The target is human brain fatty acid-binding protein: MVDAFCATWKLTDSQNFDEYMKALGVGFATRQVGNVTKPTVIISQEGGKVVIRTQCTFKNTEINFQLGEEFEETSIDDRNCKSVVRLDGDKLIHVQKWDGKETNCTREIKDGKMVVTLTFGDIVAVRCYEKA

The starting binder is a nanobody, numbered sequentially along its chain rather than by an antibody scheme: EVQLLESGGGEVQPGGSLRLSCAASGFTFSTAIMSWYRQAPGKQREWVSHILPDGITLYAESVKGRFTISRDNAKNTLYLQMSSLRAEDTAVYYCARLRSFDRGDYYVWGQGTLVTVKP

Predicted starting complex, target first:
Amino acid sequence: MVDAFCATWKLTDSQNFDEYMKALGVGFATRQVGNVTKPTVIISQEGGKVVIRTQCTFKNTEINFQLGEEFEETSIDDRNCKSVVRLDGDKLIHVQKWDGKETNCTREIKDGKMVVTLTFGDIVAVRCYEKA
Amino acid sequence: EVQLLESGGGEVQPGGSLRLSCAASGFTFSTAIMSWYRQAPGKQREWVSHILPDGITLYAESVKGRFTISRDNAKNTLYLQMSSLRAEDTAVYYCARLRSFDRGDYYVWGQGTLVTVKP
Repeated sequence: MVDAFCATWKLTDSQNFDEYMKALGVGFATRQVGNVTKPTVIISQEGGKVVIRTQCTFKNTEINFQLGEEFEETSIDDRNCKSVVRLDGDKLIHVQKWDGKETNCTREIKDGKMVVTLTFGDIVAVRCYEKA
Repeated sequence: EVQLLESGGGEVQPGGSLRLSCAASGFTFSTAIMSWYRQAPGKQREWVSHILPDGITLYAESVKGRFTISRDNAKNTLYLQMSSLRAEDTAVYYCARLRSFDRGDYYVWGQGTLVTVKP
């Protein structure tokens, strides 16, 4: 159920995120900022769509989508992606595709925390969020 | 138009101090990520420091403990306080605004101010 993800989430832990950003081609200066930034992520349901807002000191993003339906987004790191978000059991799986590449952002709830696993090729990053 | 104008460069002896200033216009300064870069003769431009809108500062290892970045949002001015200067700090110093979070570290650049540390 998407309801379990619907909350305001604040980043509290991050592992290997610099390597993930580097593999995506994010420049050094921007990675330095990304490594010290603790976003707030707001997930909600509005009019039959899922809405995910990411709030940072320097940039806010918002996507809205229907589960299982392809949509276009510009990622926070400025990739123009075709994306699908699916619910697979208790996991919310977000696949972004661009320029013949793909990355996976899998969200799951563990002990009341949202664990986000980011995968690109062999690179795996884990970012943990707690309810604000 | 975004404009960045550096000043405060000059000649200094080893161990000396200088304060660089950058006057900014054409954008909302208080919400911008501001940076200093430098370029020594014959070398690539290298990152020196960032300051984020919330006041977080980041420094290159080579300048940590010697340089302090700061901002005055009321004056739309970025500063770099340099102390314990060494010959290897000789470079043109550039004020830069990091454009929004993106892939290529795209900046709007100032014209630069020369710092010379005499041997």

The site centers on a target helix carrying F28, A29, T30, Q32, V33, G34 and V36. Nearby lie the target's T57, F58 and K59, along with I76 and the charged run D77, D78 and R79. The nanobody's CDR1 and CDR2 loops meet the helix and the T57–F58 loop, while CDR3 reaches from the start of the helix to the charged run.

Every structure and binding effect here is computed by a structure prediction model, not measured.

## Mutant 1: R103→H

Introduced into this binder, R103→H is predicted to be a neutral change. In CDR3, R103 forms a salt bridge with target D77 but also sits near the positive target R79. Histidine gives up both while keeping a hydrogen bond to the backbone of target L24, so the lost attraction and the relieved repulsion may roughly cancel. The starting design remains the current lead.

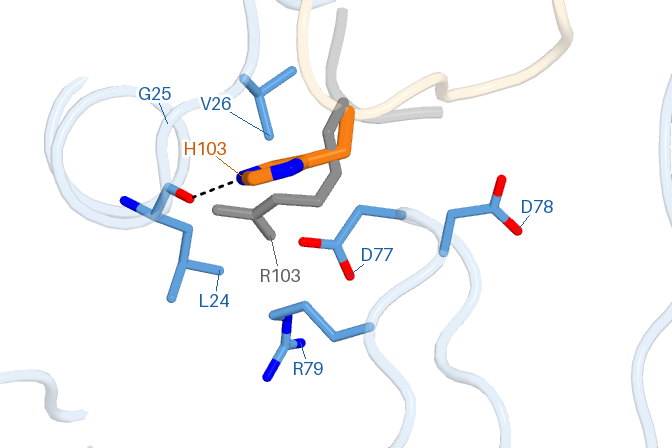
R103→H beside target L24, D77 and R79, with the old side chain gray, the new one orange and target residues blue. Throughout, dashed lines are the polar contacts of just the one model drawn; only those that persist from model to model count as bonds in the text.

## Mutant 2: Y107→F

For Y107→F, predicted binding is much higher. This CDR3 swap removes only a hydroxyl, and either ring rests against target A29. Elsewhere, binder H50 trades A29 for a hydrogen bond to target Q32, and binder W47 leaves target F28. A plain ring may suit alanine's methyl group better, though the rearrangement could matter as much. This mutant becomes the current lead.

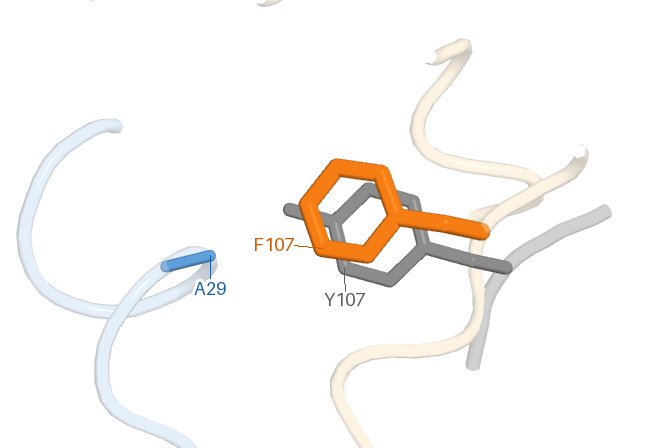
Y107→F next to target A29.

## Mutant 3: P53→L

The computed binding call for P53→L is a large loss. Proline in CDR2 lies against target T57 and F58, whereas leucine reaches only T57, and binder H50 loses its hydrogen bond to target Q32. Proline's rigid ring may help hold the loop in a shape that fits here. The current lead keeps P53.

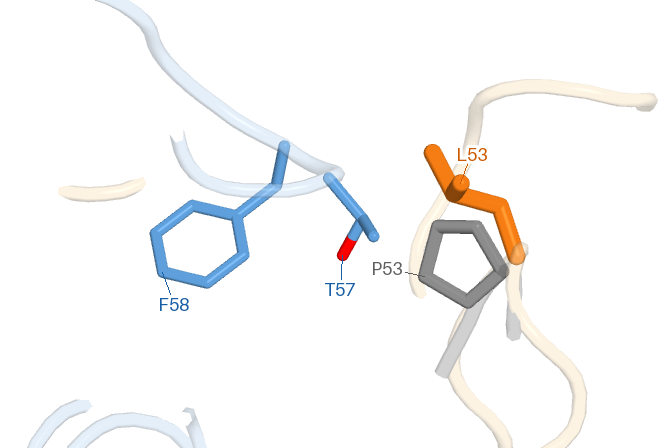
P53→L with target T57 and F58.

## Mutant 4: L58→E and L98→Y

According to the structural model, L58→E with L98→Y sharply decreases binding. Binder L58 in CDR2 sits against target Q32 and V36, while L98 in CDR3 only grazes target T30. The mutant cannot be placed reliably, so its contacts are unknown. A charge beside valine is a plausible cost, but the two swaps cannot be separated. Neither is kept.

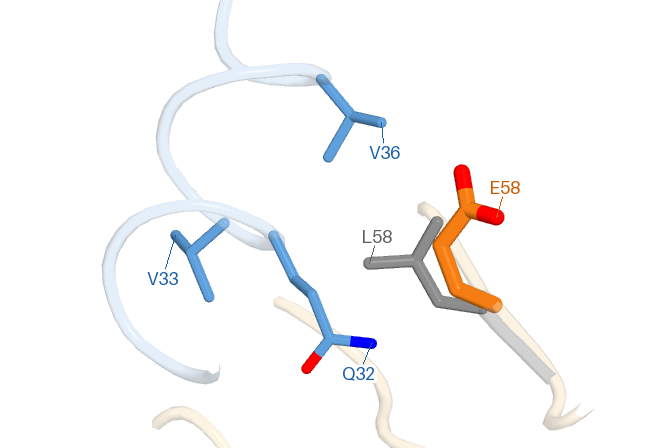
L58→E laid onto the earlier design's pose, near target Q32, V33 and V36.

## Mutant 5: L52→V and P53→N

Together, L52→V and P53→N are a predicted setback for binding. In CDR2, the shorter valine loses leucine's contact with target V33. Asparagine hydrogen-bonds to the side chain and backbone of target T57 but gives up proline's contact with target F58. The new polar bonds apparently do not repay the lost hydrophobic packing, and the current lead stands.

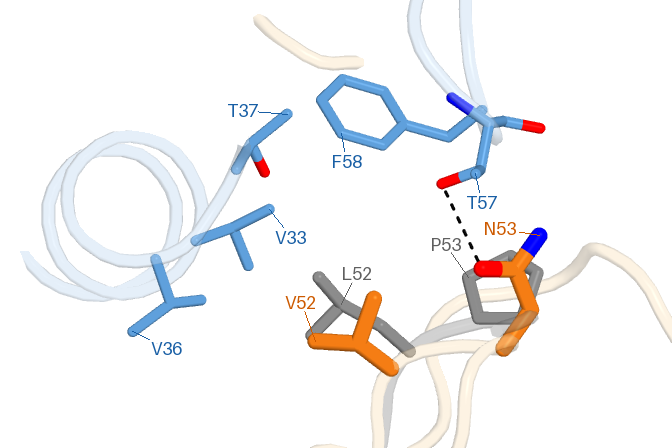
L52→V and P53→N among target V33, T57 and F58.

## Mutant 6: L58→F

For L58→F, modelled binding is much lower. Leucine fits against Q32 and V36 on the target helix, but with phenylalanine the model finds no convincing arrangement of the complex. Both side chains are hydrophobic, which suggests that size and shape matter at this CDR2 position. Leucine stays.

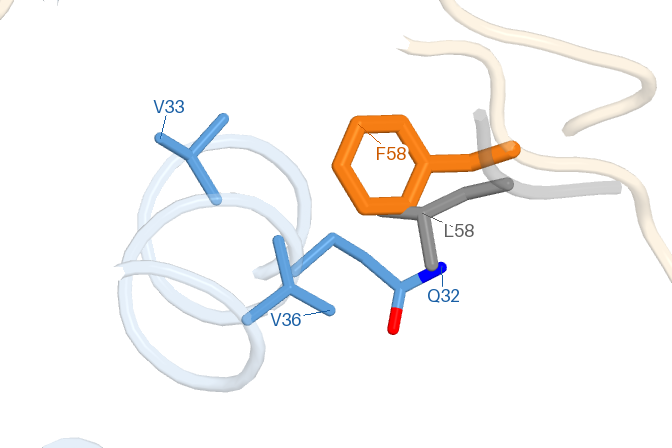
The binder's L58→F swap beside target Q32, V33 and V36.

## Mutant 7: T31→D and L58→E

The prediction for T31→D with L58→E is a large loss of binding. Binder T31 in CDR1 only brushes target T57 and F58, while binder L58 covers target Q32 and V36. The mutant's position on the target is uncertain. Two failed pairs now share L58→E, making it the likelier culprit, though it is not tested alone. Both swaps are dropped.

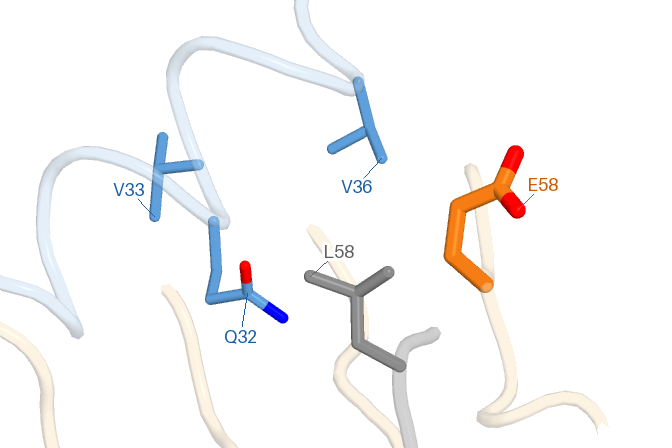
L58→E with target Q32, V33 and V36.

## Mutant 8: L52→Y and P53→L

In the model, L52→Y with P53→L greatly decreases binding. The original CDR2 pair covers target V33, T57 and F58, and the bulkier pair yields no dependable complex to inspect. P53→L already fares badly alone, so this says little about tyrosine at position 52. The current lead is unchanged.

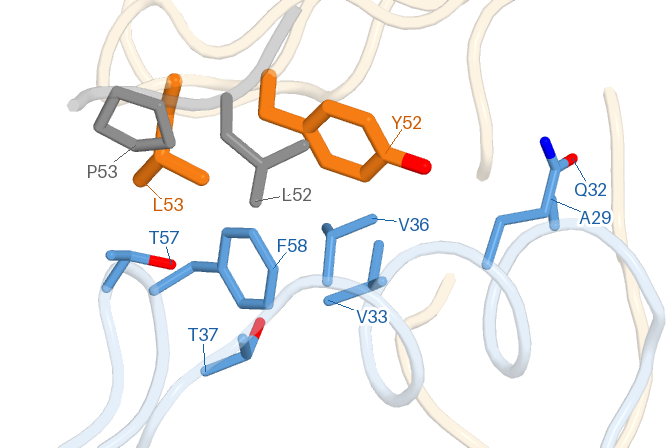
L52→Y and P53→L near target Q32, V33, T57 and F58.

## Mutant 9: I33→Y

Introduced into CDR1, I33→Y is a major setback for predicted binding. Binder I33 nestles against target V33 and F58, a hydrophobic pair well suited to a compact, branched side chain. With tyrosine the model cannot settle on a placement, perhaps because the long ring and its hydroxyl have no room. Isoleucine is retained.

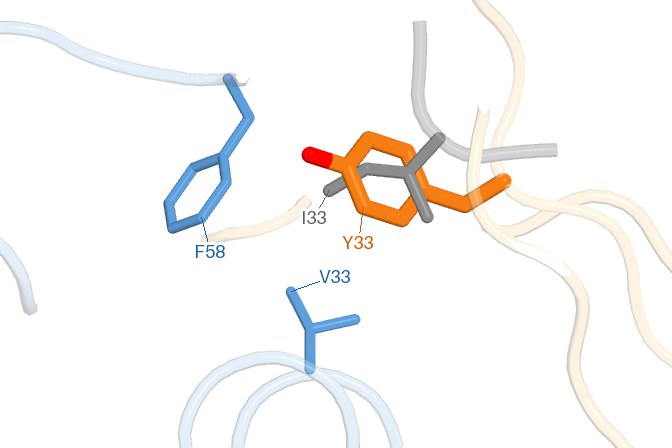
The binder's I33→Y swap beside target V33 and F58.

## Mutant 10: R103→H and D105→E

For R103→H with D105→E, computed binding is lower. In CDR3, D105 hydrogen-bonds to the backbone of target F28, A29 and T30 and to the T30 side chain, as an acid capping the start of a helix often does. Glutamate, one carbon longer, holds no lasting contact, and histidine loses the salt bridge to target D77. Since R103→H is neutral in the starting design, the lost cap is the likelier cause. Neither swap carries forward.

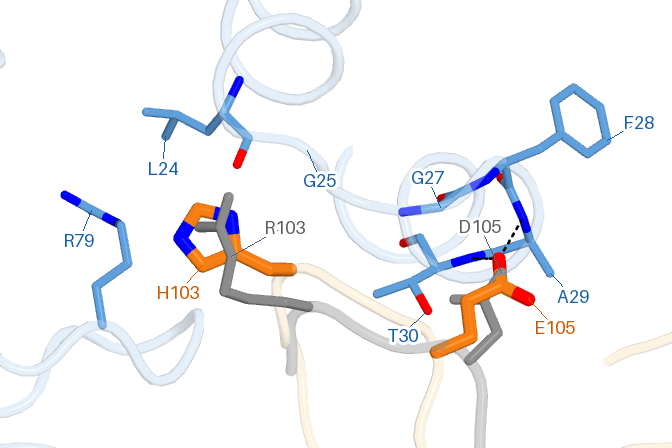
R103→H and D105→E with target L24, F28, A29, T30 and R79.

## Mutant 11: I33→L and F101→L

The modelled binding call for I33→L with F101→L is a loss. Leucine at binder position 33 keeps target F58 but loses target V33. In CDR3, L101 still reaches target T30, V33 and F58 and keeps the backbone hydrogen bond to K59, but misses G34 and I76. Thinner packing at either position could explain the result, and both swaps are discarded.

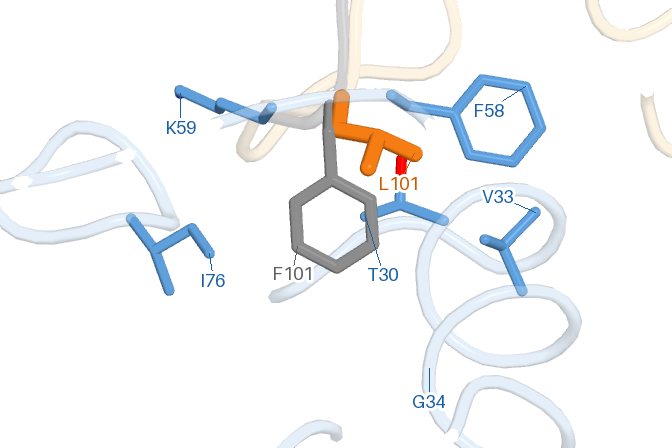
F101→L among target T30, V33, G34, F58, K59 and I76.

## Mutant 12: D54→Y

According to the model, D54→Y strongly decreases binding. Aspartate and tyrosine both lean on target T57 from CDR2, so the contacts do not explain the drop. Aspartate often stabilizes tight turns, but such a role here is only a guess. The current lead keeps D54.

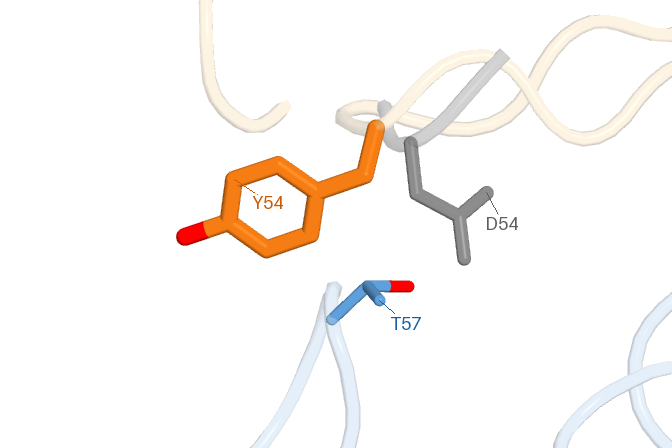
D54→Y next to target T57.

## Mutant 13: R103→I

In this binder, R103→I is expected to be a severe setback for binding. Isoleucine keeps only the contact with target G25, losing the salt bridge to D77 and the hydrogen bonds to the backbone of L24 and G27. Binder H50 also lets go of target Q32. Histidine is tolerated in the starting design without the salt bridge, so the trouble may be isoleucine's branched shape or its lack of a polar group. Arginine stays.

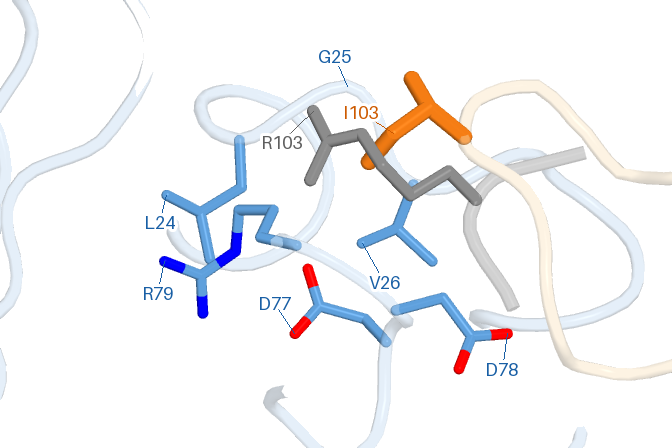
R103→I near target L24, G25, D77 and R79.

## Mutant 14: P53→L and R103→H

For P53→L with R103→H, predicted binding is far lower. The swaps remove the proline touching target T57 and F58 and the arginine paired with target D77, and no trustworthy picture of the new interface emerges. Given its showing alone, P53→L could account for the whole drop. The current lead holds.

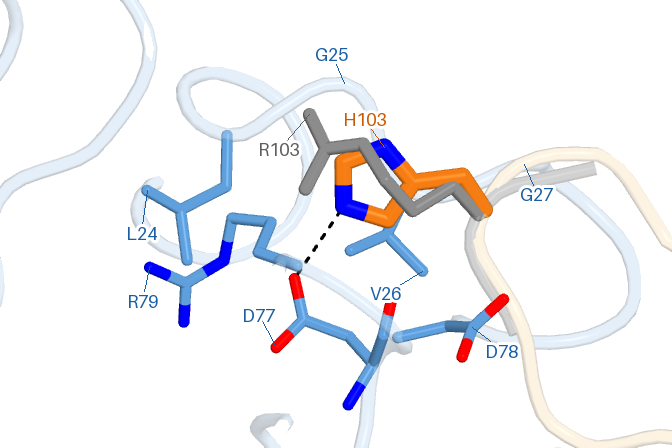
R103→H beside target L24, G27, D77 and R79.

## Mutant 15: D105→W

The computed verdict on D105→W is a heavy loss of binding. The model cannot dock this mutant with any certainty. Tryptophan is bulky and cannot accept hydrogen bonds as aspartate does from target F28, A29 and T30. Together with the glutamate pair, this suggests that the start of the helix favors a short acid, and D105 remains.

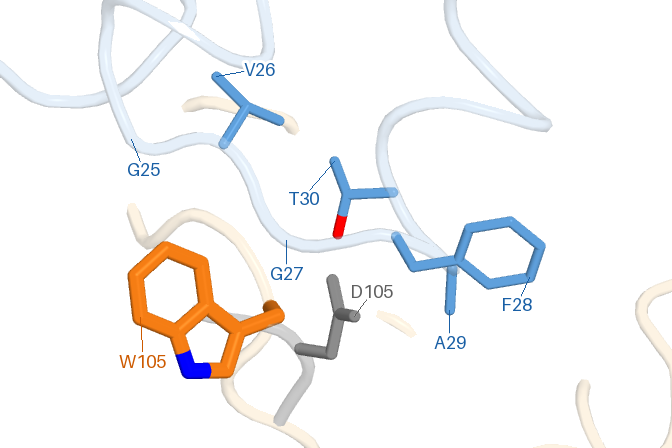
D105→W with target G27, F28, A29 and T30.

## Mutant 16: D54→H and L58→W

The model has D54→H with L58→W decreasing binding steeply. Rings replace the CDR2 aspartate beside target T57 and the leucine on target Q32 and V36, leaving the binding arrangement unresolved. Each position has already fared poorly with a single aromatic swap, so either or both may be responsible. Neither is adopted.

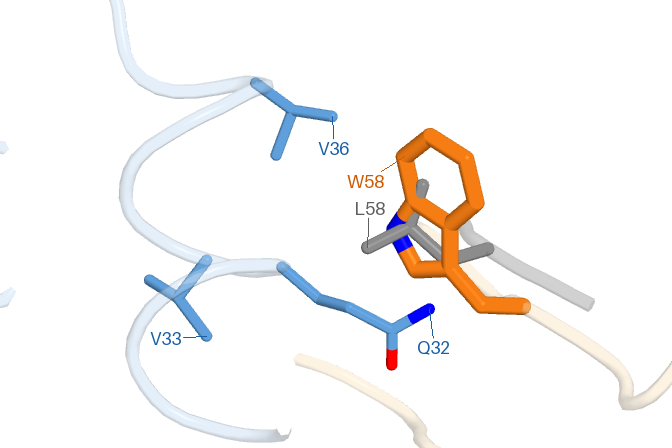
L58→W near target Q32, V33 and V36.

## Mutant 17: R99→E and D102→R

Introduced together into CDR3, R99→E and D102→R are a predicted improvement for binding. Binder D102 sits close to target D78, acid against acid, and arginine turns that pairing into a salt bridge. Position 99 has no stable target contact before or after, while binder L98 picks up target A29. The charge match is the likeliest explanation, though neither swap is tested alone. Both enter the current lead.

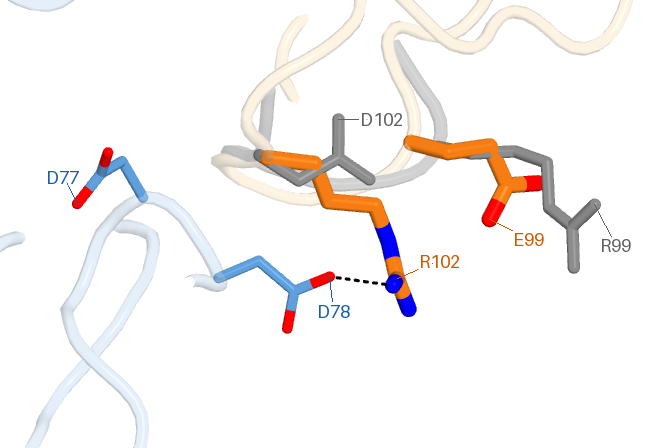
R99→E and D102→R with target D77 and D78.

## Mutant 18: S100→W and F101→G

For S100→W with F101→G, modelled binding is higher. Before the swaps, S100 has no consistent target contact and F101 covers target T30, G34, F58 and I76. Afterward, W100 takes over that surface, also touches target V33 and K59, and hydrogen-bonds to the T30 backbone, while G101 merely skims the target. The aromatic anchor moves one place along CDR3, with glycine plausibly making room. Both swaps are kept.

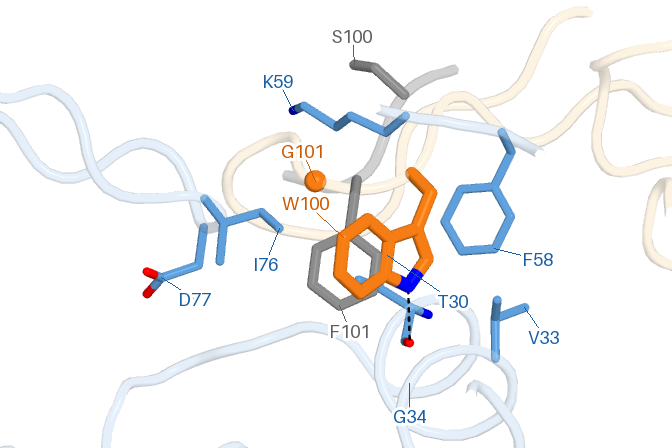
S100→W and F101→G among target T30, V33, G34, F58, K59 and I76.

## What this target wants

The best design overall carries Y107→F, R99→E, D102→R, S100→W and F101→G: EVQLLESGGGEVQPGGSLRLSCAASGFTFSTAIMSWYRQAPGKQREWVSHILPDGITLYAESVKGRFTISRDNAKNTLYLQMSSLRAEDTAVYYCARLEWGRRGDYFVWGQGTLVTVKP

It is predicted to bind far better than the starting nanobody, and the model is confident about its interface.

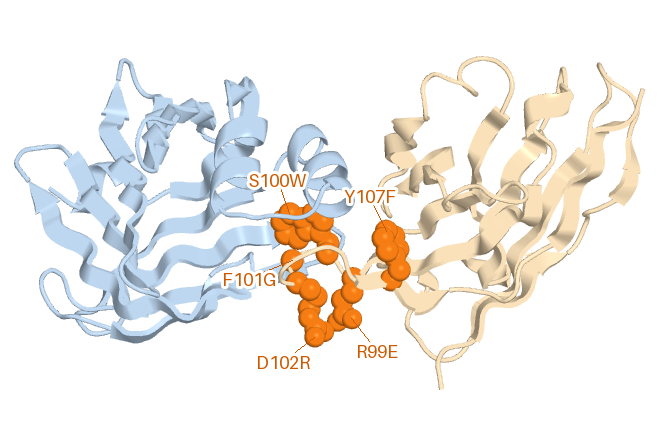
The whole final complex, with the target pale blue, the binder pale orange and side chains that differ from the start as orange spheres.

The predictions favor a large aromatic side chain on the target patch formed by T30, V33, G34, F58 and I76, best supplied here by binder W100 with glycine beside it. At the start of the target helix, they favor a short acid at binder position 105, and phenylalanine over tyrosine at 107.

Near the target's acidic D77 and D78, the preferred design has R102, introduced along with E99, and a polar side chain at 103 rather than isoleucine. The individual salt bridges deserve caution, since neither appears in the final interface, where binder R103 only rests against target R79.

Across target Q32, V33, V36, T57 and F58, the predictions favor keeping the binder's compact hydrophobic I33, L52, P53 and L58, along with D54. They argue against aromatic rings at 33, 54 and 58, probably against an acid at 58, and against replacing the proline at 53 or enlarging the aspartate at 105.